# Editing a minibinder against a bacterial glyoxalase-like protein

The target is a bacterial Glyoxalase/Bleomycin resistance-like N-terminal domain-containing protein.

Target sequence: MQYNREIYVNLPVADLDRSITFFKALGFEFNEDFTDDKCACLIIGEKSYVMLLPPSIYGGFIPGKSIADAAVTSEVLVAVSTPSREAVDTMIADAIAAGGSEYRETADHGWAYYRAFQDLDDHIWEAMAIDESLLPAEMKEKGS

Starting minibinder: NKGLLEYVFGMAVYLKSSHFLKMISKYGKRHYPEMSDSDKEKFDELVKLLEEGDEKNDEKIVELLRELIKGVD

Folding the sequences together gives this model.
């Protein structure tokens, strides 16, 4: 059995308080023990976190490199699961209401439903829902 | 979550950041009453060294935190 890893993703953000407000509006929570004026610990799941960092702190981890300009380039896209297509739609609506923007057309495969938004620093997020009961018969036969 | 604590400690060490070392120590202070006598001694020394603010103490501060974090669980 593979070692069960935890994941910690760092993202540069221009304004921590602004980003905290944005992600709270989407229904995410923060670990308040490790959130202050120098970092914010966004909880994705029990072992999955995004550390939001001011550019000056993020830069300390990448000597010799520049932070990518997310307005015109993309290096990372973060996908998060949700319990239903309704939860996907709610998250996109909440992101837009909080000042983000919808990104890309909806991908609806019946059994898999994806929508994307850009946060306030132009990072791309996907919200997804998978309903295995709706898998195509072709896929179910191959997976049996 | 011990994994998150260890990750933030790694950040603090890599960045050589007194801010994040103090953040971890503030977190640890909440748990002081539950510490063993040995861990309390280590924690008291850690706090003293952080208050001194002398960069010469950074290696010892990191060592004390590593030992305290290893004992979490």
């Amino acid at each position: 059995m593979q070692y069960n890893r935890e994941i910690y993703v760092n993202l540069p953000v221009a304004d921590l308080d602004r980003s905290i407000t944005f992600f709270k509006a989407l229904g995410f929570e923060f670990n308040e023990d490790f959130t202050d004026d120098k970092c914010a610990c966004l909880i994705i799941g029990e072992k999955s976190y995004v550390m939001l960092l001011p550019p000056s702190i993020y830069g300390g981890f990448i000597p010799g490199k520049s932070i990518a300009d997310a307005a015109v380039t993309s290096e990372v896209l973060v996908a998060v699961s949700t319990p239903s297509r309704e939860a996907v739609d709610t998250m996109i609506a909440d992101a837009i209401a909080a000042g983000g923007s919808e990104y890309r057309e909806t991908a609806d495969h019946g059994w898999a439903y994806y929508r994307a938004f850009q946060d306030l620093d132009d990072h791309i997020w996907e919200a997804m829902a998978i309903d295995e009961s709706l898998l195509p018969a072709e896929m179910k036969e191959k997976g049996s | 979550n011990k994994g998150l604590l260890e990750y933030v400690f790694g950040m603090a060490v890599y960045l050589k950041s007194s801010h994040f070392l103090k953040m971890i120590s503030k977190y640890g202070k909440r748990h002081y009453p539950e510490m063993s006598d040995s861990d309390k001694e280590k924690f008291d020394e850690l706090v003293k060294l952080l208050e001194e603010g002398d960069e010469k103490n950074d290696e010892k501060i990191v060592e004390l935190l590593r030992e305290l974090i290893k004992g979490v669980d």

All structures and outcomes here are computed rather than measured, with each effect judged by comparing predicted interfaces.

## Mutant 1

N1I+M11N+L15I ranks far worse than the start, which remains the working design. In the starting binder, N1 hydrogen-bonds to target Y49, while M11 and L15 on helix 1 lie against target F61, with L15 also reaching target G60. The mutant cannot be placed reliably, so its contacts are unknown. A polar asparagine and a β-branched isoleucine may cover that aromatic patch poorly.

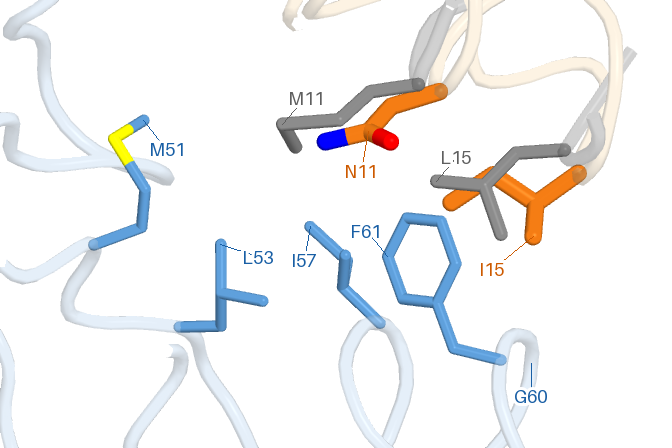
Binder edits L15I and M11N near target I57, G60 and F61, with old side chains gray, new ones orange and target residues blue. The close-ups each come from a single predicted structure, whose polar contacts are dashed; the description keeps to bonds found in a majority of the models.

## Mutant 2

L4P+Y27R+R30Y is predicted to bind much more weakly. Binder L4 normally nestles among target Y8, N31, F34, C41 and Y49, and its backbone hydrogen-bonds to that Y8. Proline could spoil both the fit and the local backbone geometry. On helix 2, the other edits remove the ring lying against target D33 and F34 and the arginine paired with D33. No dependable pose emerges to tell these losses apart.

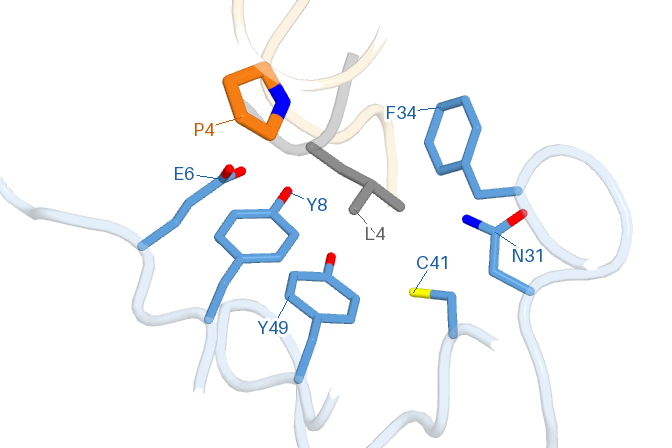
Binder edit L4P among target Y8, N31, F34, C41 and Y49.

## Mutant 3

With N1I+L5T+F20M, the design ranks worse, and its position on the target is uncertain. Before the edits, binder L5 touches target F34, and F20 on helix 2 rests against target K38, C39 and I57. Threonine offers less nonpolar surface, and methionine trades a flat ring for a flexible chain. Either could loosen the packing, though neither is separated from N1I.

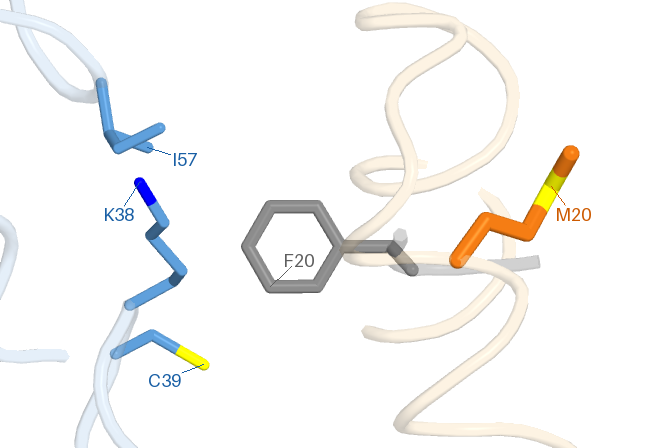
Binder edit F20M beside target K38, C39 and I57.

## Mutant 4

L5A+V8F+M11R ranks far worse and gives no trustworthy binding geometry. All three edits alter the nonpolar face of helix 1, where L5 and V8 meet target F34 and M11 meets target F61. Alanine may leave a gap, phenylalanine may crowd a space suited to valine, and arginine would bring a charge against an aromatic surface.

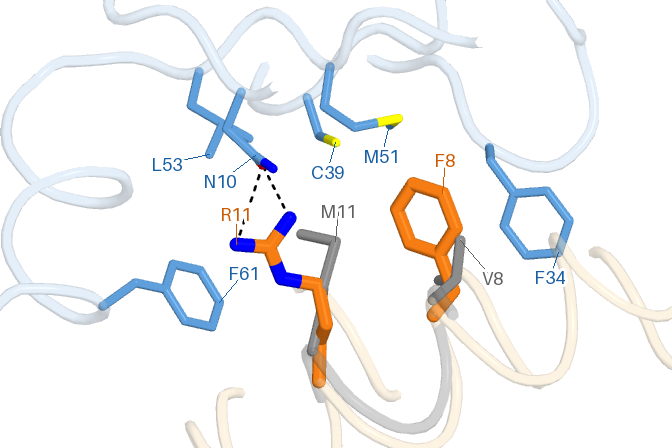
Binder edits M11R and V8F near target F34, M51, L53 and F61.

## Mutant 5

Predicted binding is much weaker for G3V+Y7L+M11F. In the working design, the backbone of binder G3 hydrogen-bonds to target Y8, while binder Y7 leans on that ring and hydrogen-bonds to target N10. Leucine has no hydroxyl to offer, and valine could obstruct the close backbone approach. M11F also stiffens the side chain facing target F61. These are inferences, since the mutant's pose is unresolved.

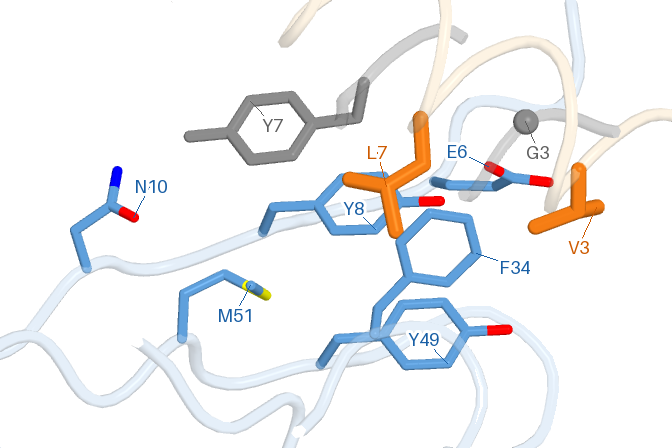
Binder edits Y7L and G3V near target Y8, N10 and Y49.

## Mutant 6

V8Y+L15Q+Y27V also ranks far worse, with no clear placement on the target. Binder V8 and Y27 reach target F34 from different helices, and exchanging their sizes probably disturbs the fit around that ring. Glutamine meanwhile puts a polar amide where leucine covers target G60 and F61.

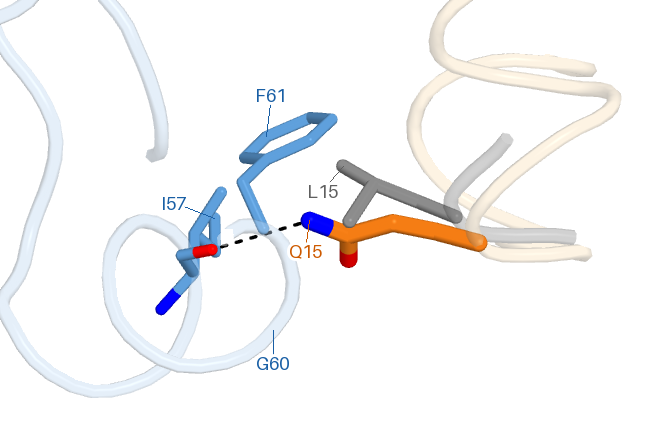
Binder edit L15Q beside target I57, G60 and F61.

## Mutant 7

Y14W+M23I+R30K is expected to bind more weakly. Binder M23 ordinarily extends from helix 2 to target F34, D36 and C39, a reach that the shorter, branched isoleucine may lack. The other edits enlarge the ring against target F61 and change the positive group facing target D33. The modelled complex is too uncertain to show which matters.

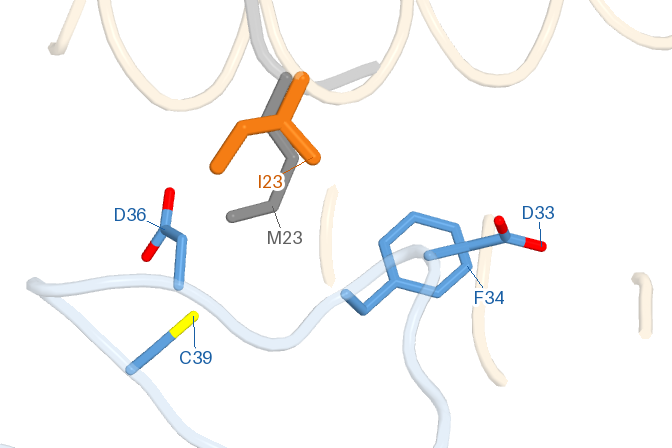
Binder edit M23I near target D33, F34, D36 and C39.

## Mutant 8

E6L+I24A+K40R ranks worse. None of the original binder residues, on helices 1, 2 and 3 respectively, keeps a steady hold on the target, and afterward only A24 grazes target F34. The contacts do not explain the decline. Trimming isoleucine to alanine might weaken the binder's own packing, but that is conjecture.

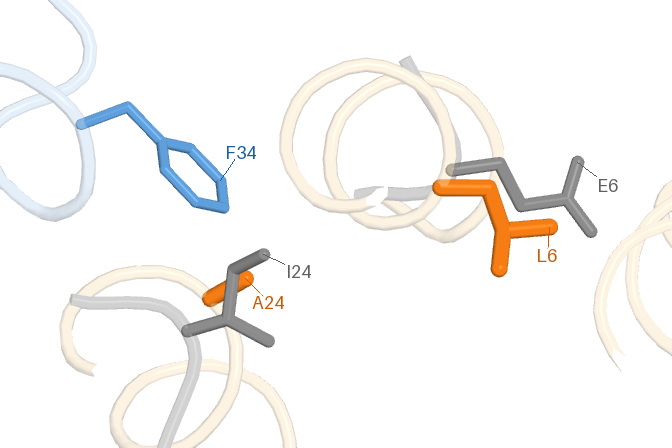
Binder edits I24A and E6L, shown with target F34.

## Mutant 9

Much weaker binding is predicted for N1I+G3T+L5M, which has no reliable pose. The edits cluster at the binder's N-terminus, where the original residues meet target Y49, Y8 and F34 respectively. Threonine, like valine in mutant 5, adds a branched side chain where glycine lets the backbone approach target Y8. Crowding would fit both results, although each mutant carries other edits.

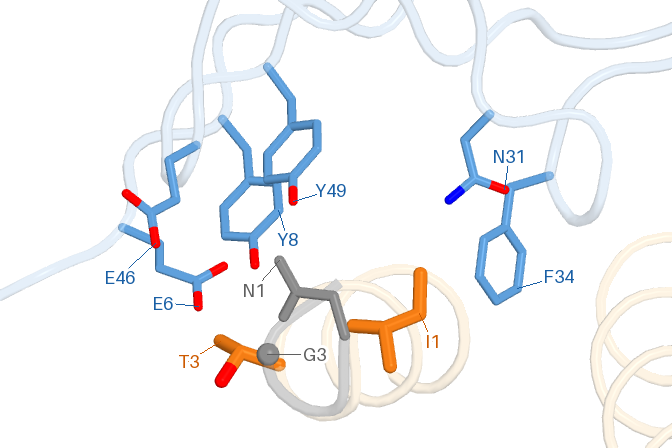
Binder edits G3T and N1I near target E6, Y8, E46 and Y49.

## Mutant 10

N1W+M23T+R30K ranks far worse, and its contacts cannot be read with confidence. Threonine is shorter and more polar than binder M23, so it probably fills the space by target F34 and C39 poorly. A bulky tryptophan near target Y49 could add to the trouble. R30K is shared with mutant 7, but its effect is entangled with an M23 edit both times.

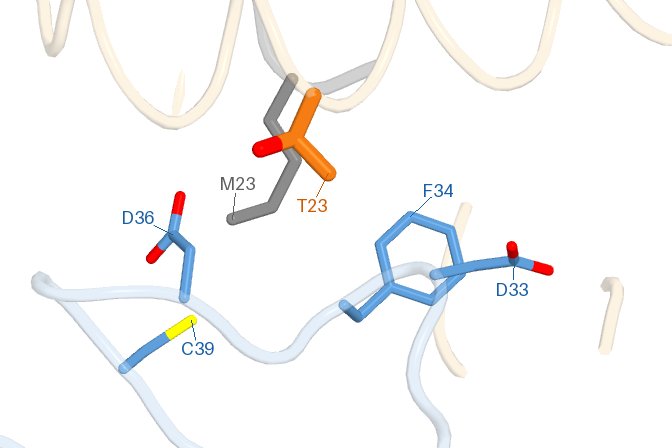
Binder edit M23T, laid onto the earlier design's pose, near target F34, D36 and C39.

## Mutant 11

G3D+Y14F+M23F is predicted to bind far more weakly, so the start is still the working design. With no credible pose, only the old contacts offer clues. Aspartate adds bulk and charge near target Y8, and a rigid phenylalanine may not follow methionine's path between target F34 and C39. Y14F looks milder, since it keeps a ring for target F61, but it is not tested alone.

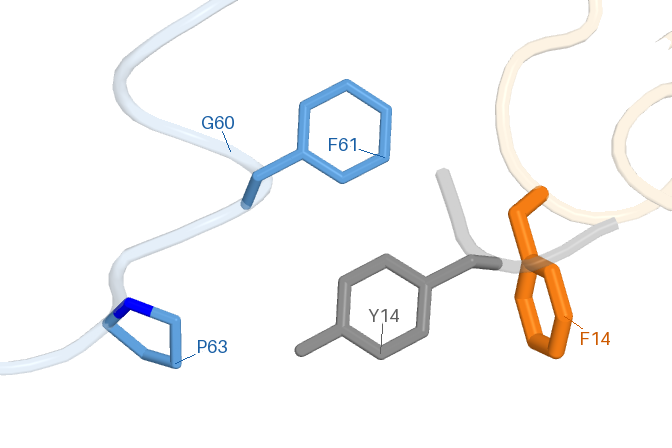
Binder edit Y14F, laid onto the earlier design's pose, beside target G60, F61 and P63.

## Mutant 12

S25A+R30K+K60R ranks better, and all three edits enter the working design. Binder K30 keeps the salt bridge that arginine makes with target D33, while binder positions 25 and 60 have no lasting target contact before or after. No new contact accounts for the gain, though alanine may stabilize helix 2. Lysine is evidently acceptable at position 30, which points suspicion at its companion edits in mutants 7 and 10.

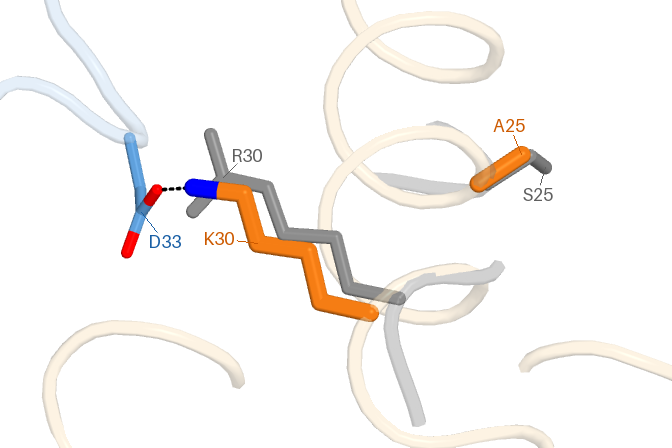
Binder edits R30K and S25A, shown with target D33.

## Mutant 13

G28F+K29E+H31R is predicted to bind more tightly than mutant 12 and becomes the working design. Binder H31 has no steady partner on the target, whereas R31 forms a salt bridge with target D33, alongside binder K30. Arginine is longer than histidine and more reliably charged, which suits this acidic loop residue. The new bridge is a plausible source of the gain, but binder F28 and E29 could contribute indirectly, even though neither holds the target.

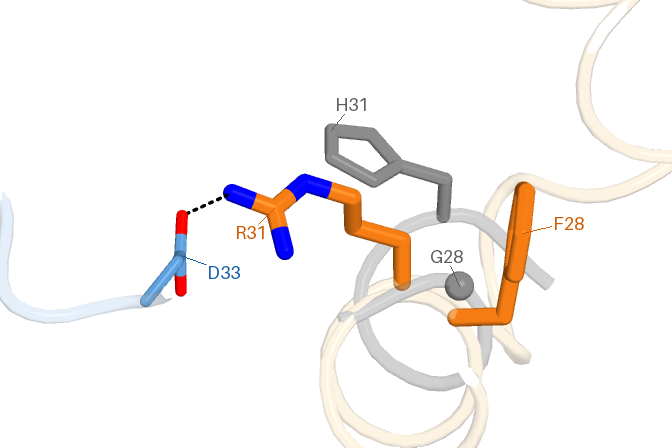
Binder edits H31R and G28F, shown with target D33.

## Mutant 14

N1G+I24L+V62I ranks about level with mutant 13 and is not kept. Glycine gives up the hydrogen bond to target Y49, binder L24 just brushes target F34, and I62 on helix 4 makes no persistent target contact. The terminal hydrogen bond therefore seems to be worth little, unless the other edits offset its loss.

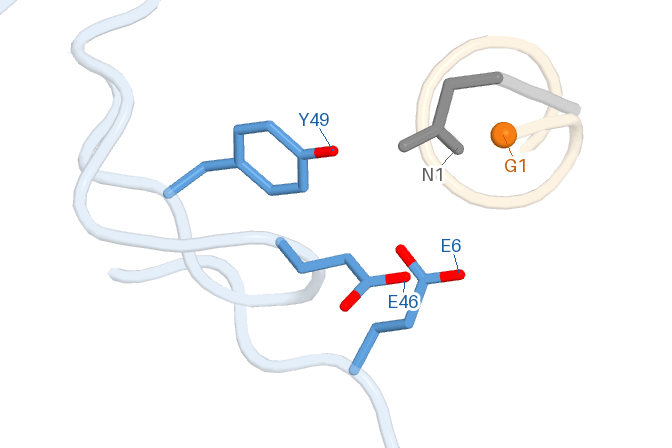
Binder edit N1G near target E6, E46 and Y49.

## Mutant 15

F9Y+I24L+G71N leaves predicted binding essentially unchanged, and the working design stays as it is. Binder positions 9 and 71 do not engage the target steadily with either side chain. L24 again skims target F34, and in neither mutant does that glancing touch come with a clear benefit.

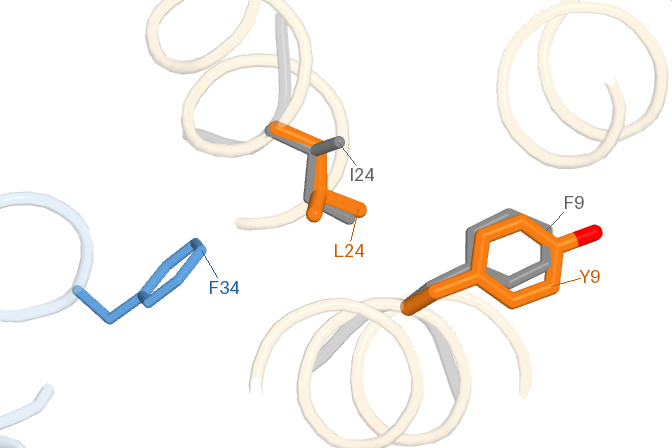
Binder edits I24L and F9Y, shown with target F34.

## Mutant 16

L5I+V8Q+Y14W ranks worse and is set aside. Binder I5 and Q8 both still lie against target F34, and W14 keeps the contact with target F61 while adding a hydrogen bond to the backbone of target G60. The contacts alone thus do not explain the loss. Burying glutamine's amide against a phenyl ring may cost more than the new bond returns, or the other two side chains may fit less comfortably.

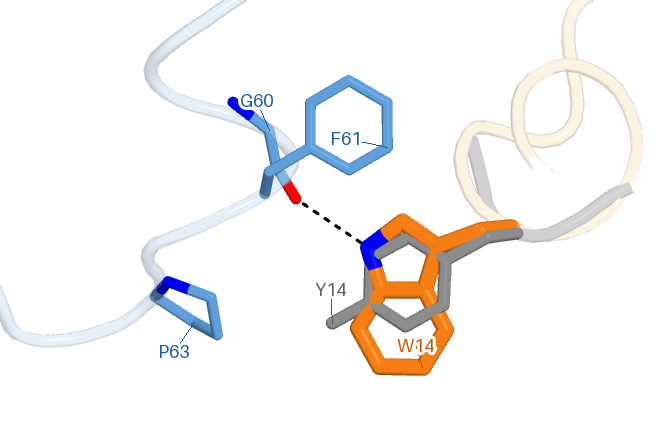
Binder edit Y14W beside target G60, F61 and P63.

## The final design and what the target wants

The best design is mutant 13, which carries S25A+G28F+K29E+R30K+H31R+K60R relative to the start. It ranks far better than the start, and its interface is predicted with confidence.

Final sequence: NKGLLEYVFGMAVYLKSSHFLKMIAKYFEKRYPEMSDSDKEKFDELVKLLEEGDEKNDERIVELLRELIKGVD

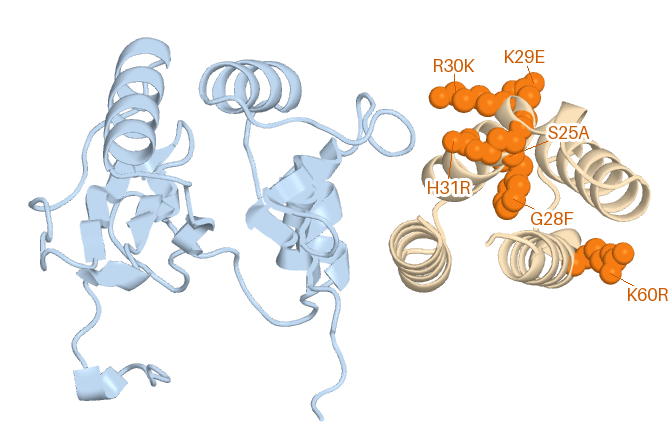
The whole final complex, with the target pale blue, the binder pale orange and side chains that differ from the start as orange spheres.

The predictions favor preserving the largely nonpolar face of binder helices 1 and 2. L4 sits among target Y8, F34 and Y49, while binder L5, V8, M23 and Y27 surround that same F34. Binder M11, Y14 and L15 cover target F61, and binder F20 supplies a ring beside target C39 and I57. Glycine at position 3 and tyrosine at position 7 provide hydrogen bonds to target Y8 and N10. Binder H19 hydrogen-bonds to target D36, but its importance is untested.

Opposite target D33, the favored arrangement is positive charge at both binder positions 30 and 31. The hydrogen bond from binder N1 appears dispensable.

Because the edits always come in groups, the cautions for single positions are inferences. The predictions argue against a larger residue at binder position 3, proline at 4, polar or charged replacements at 5, 8, 11 and 15, and branched or aromatic substitutes for M23. They favor keeping the existing hydrophobic fit and adding complementary charge beside it.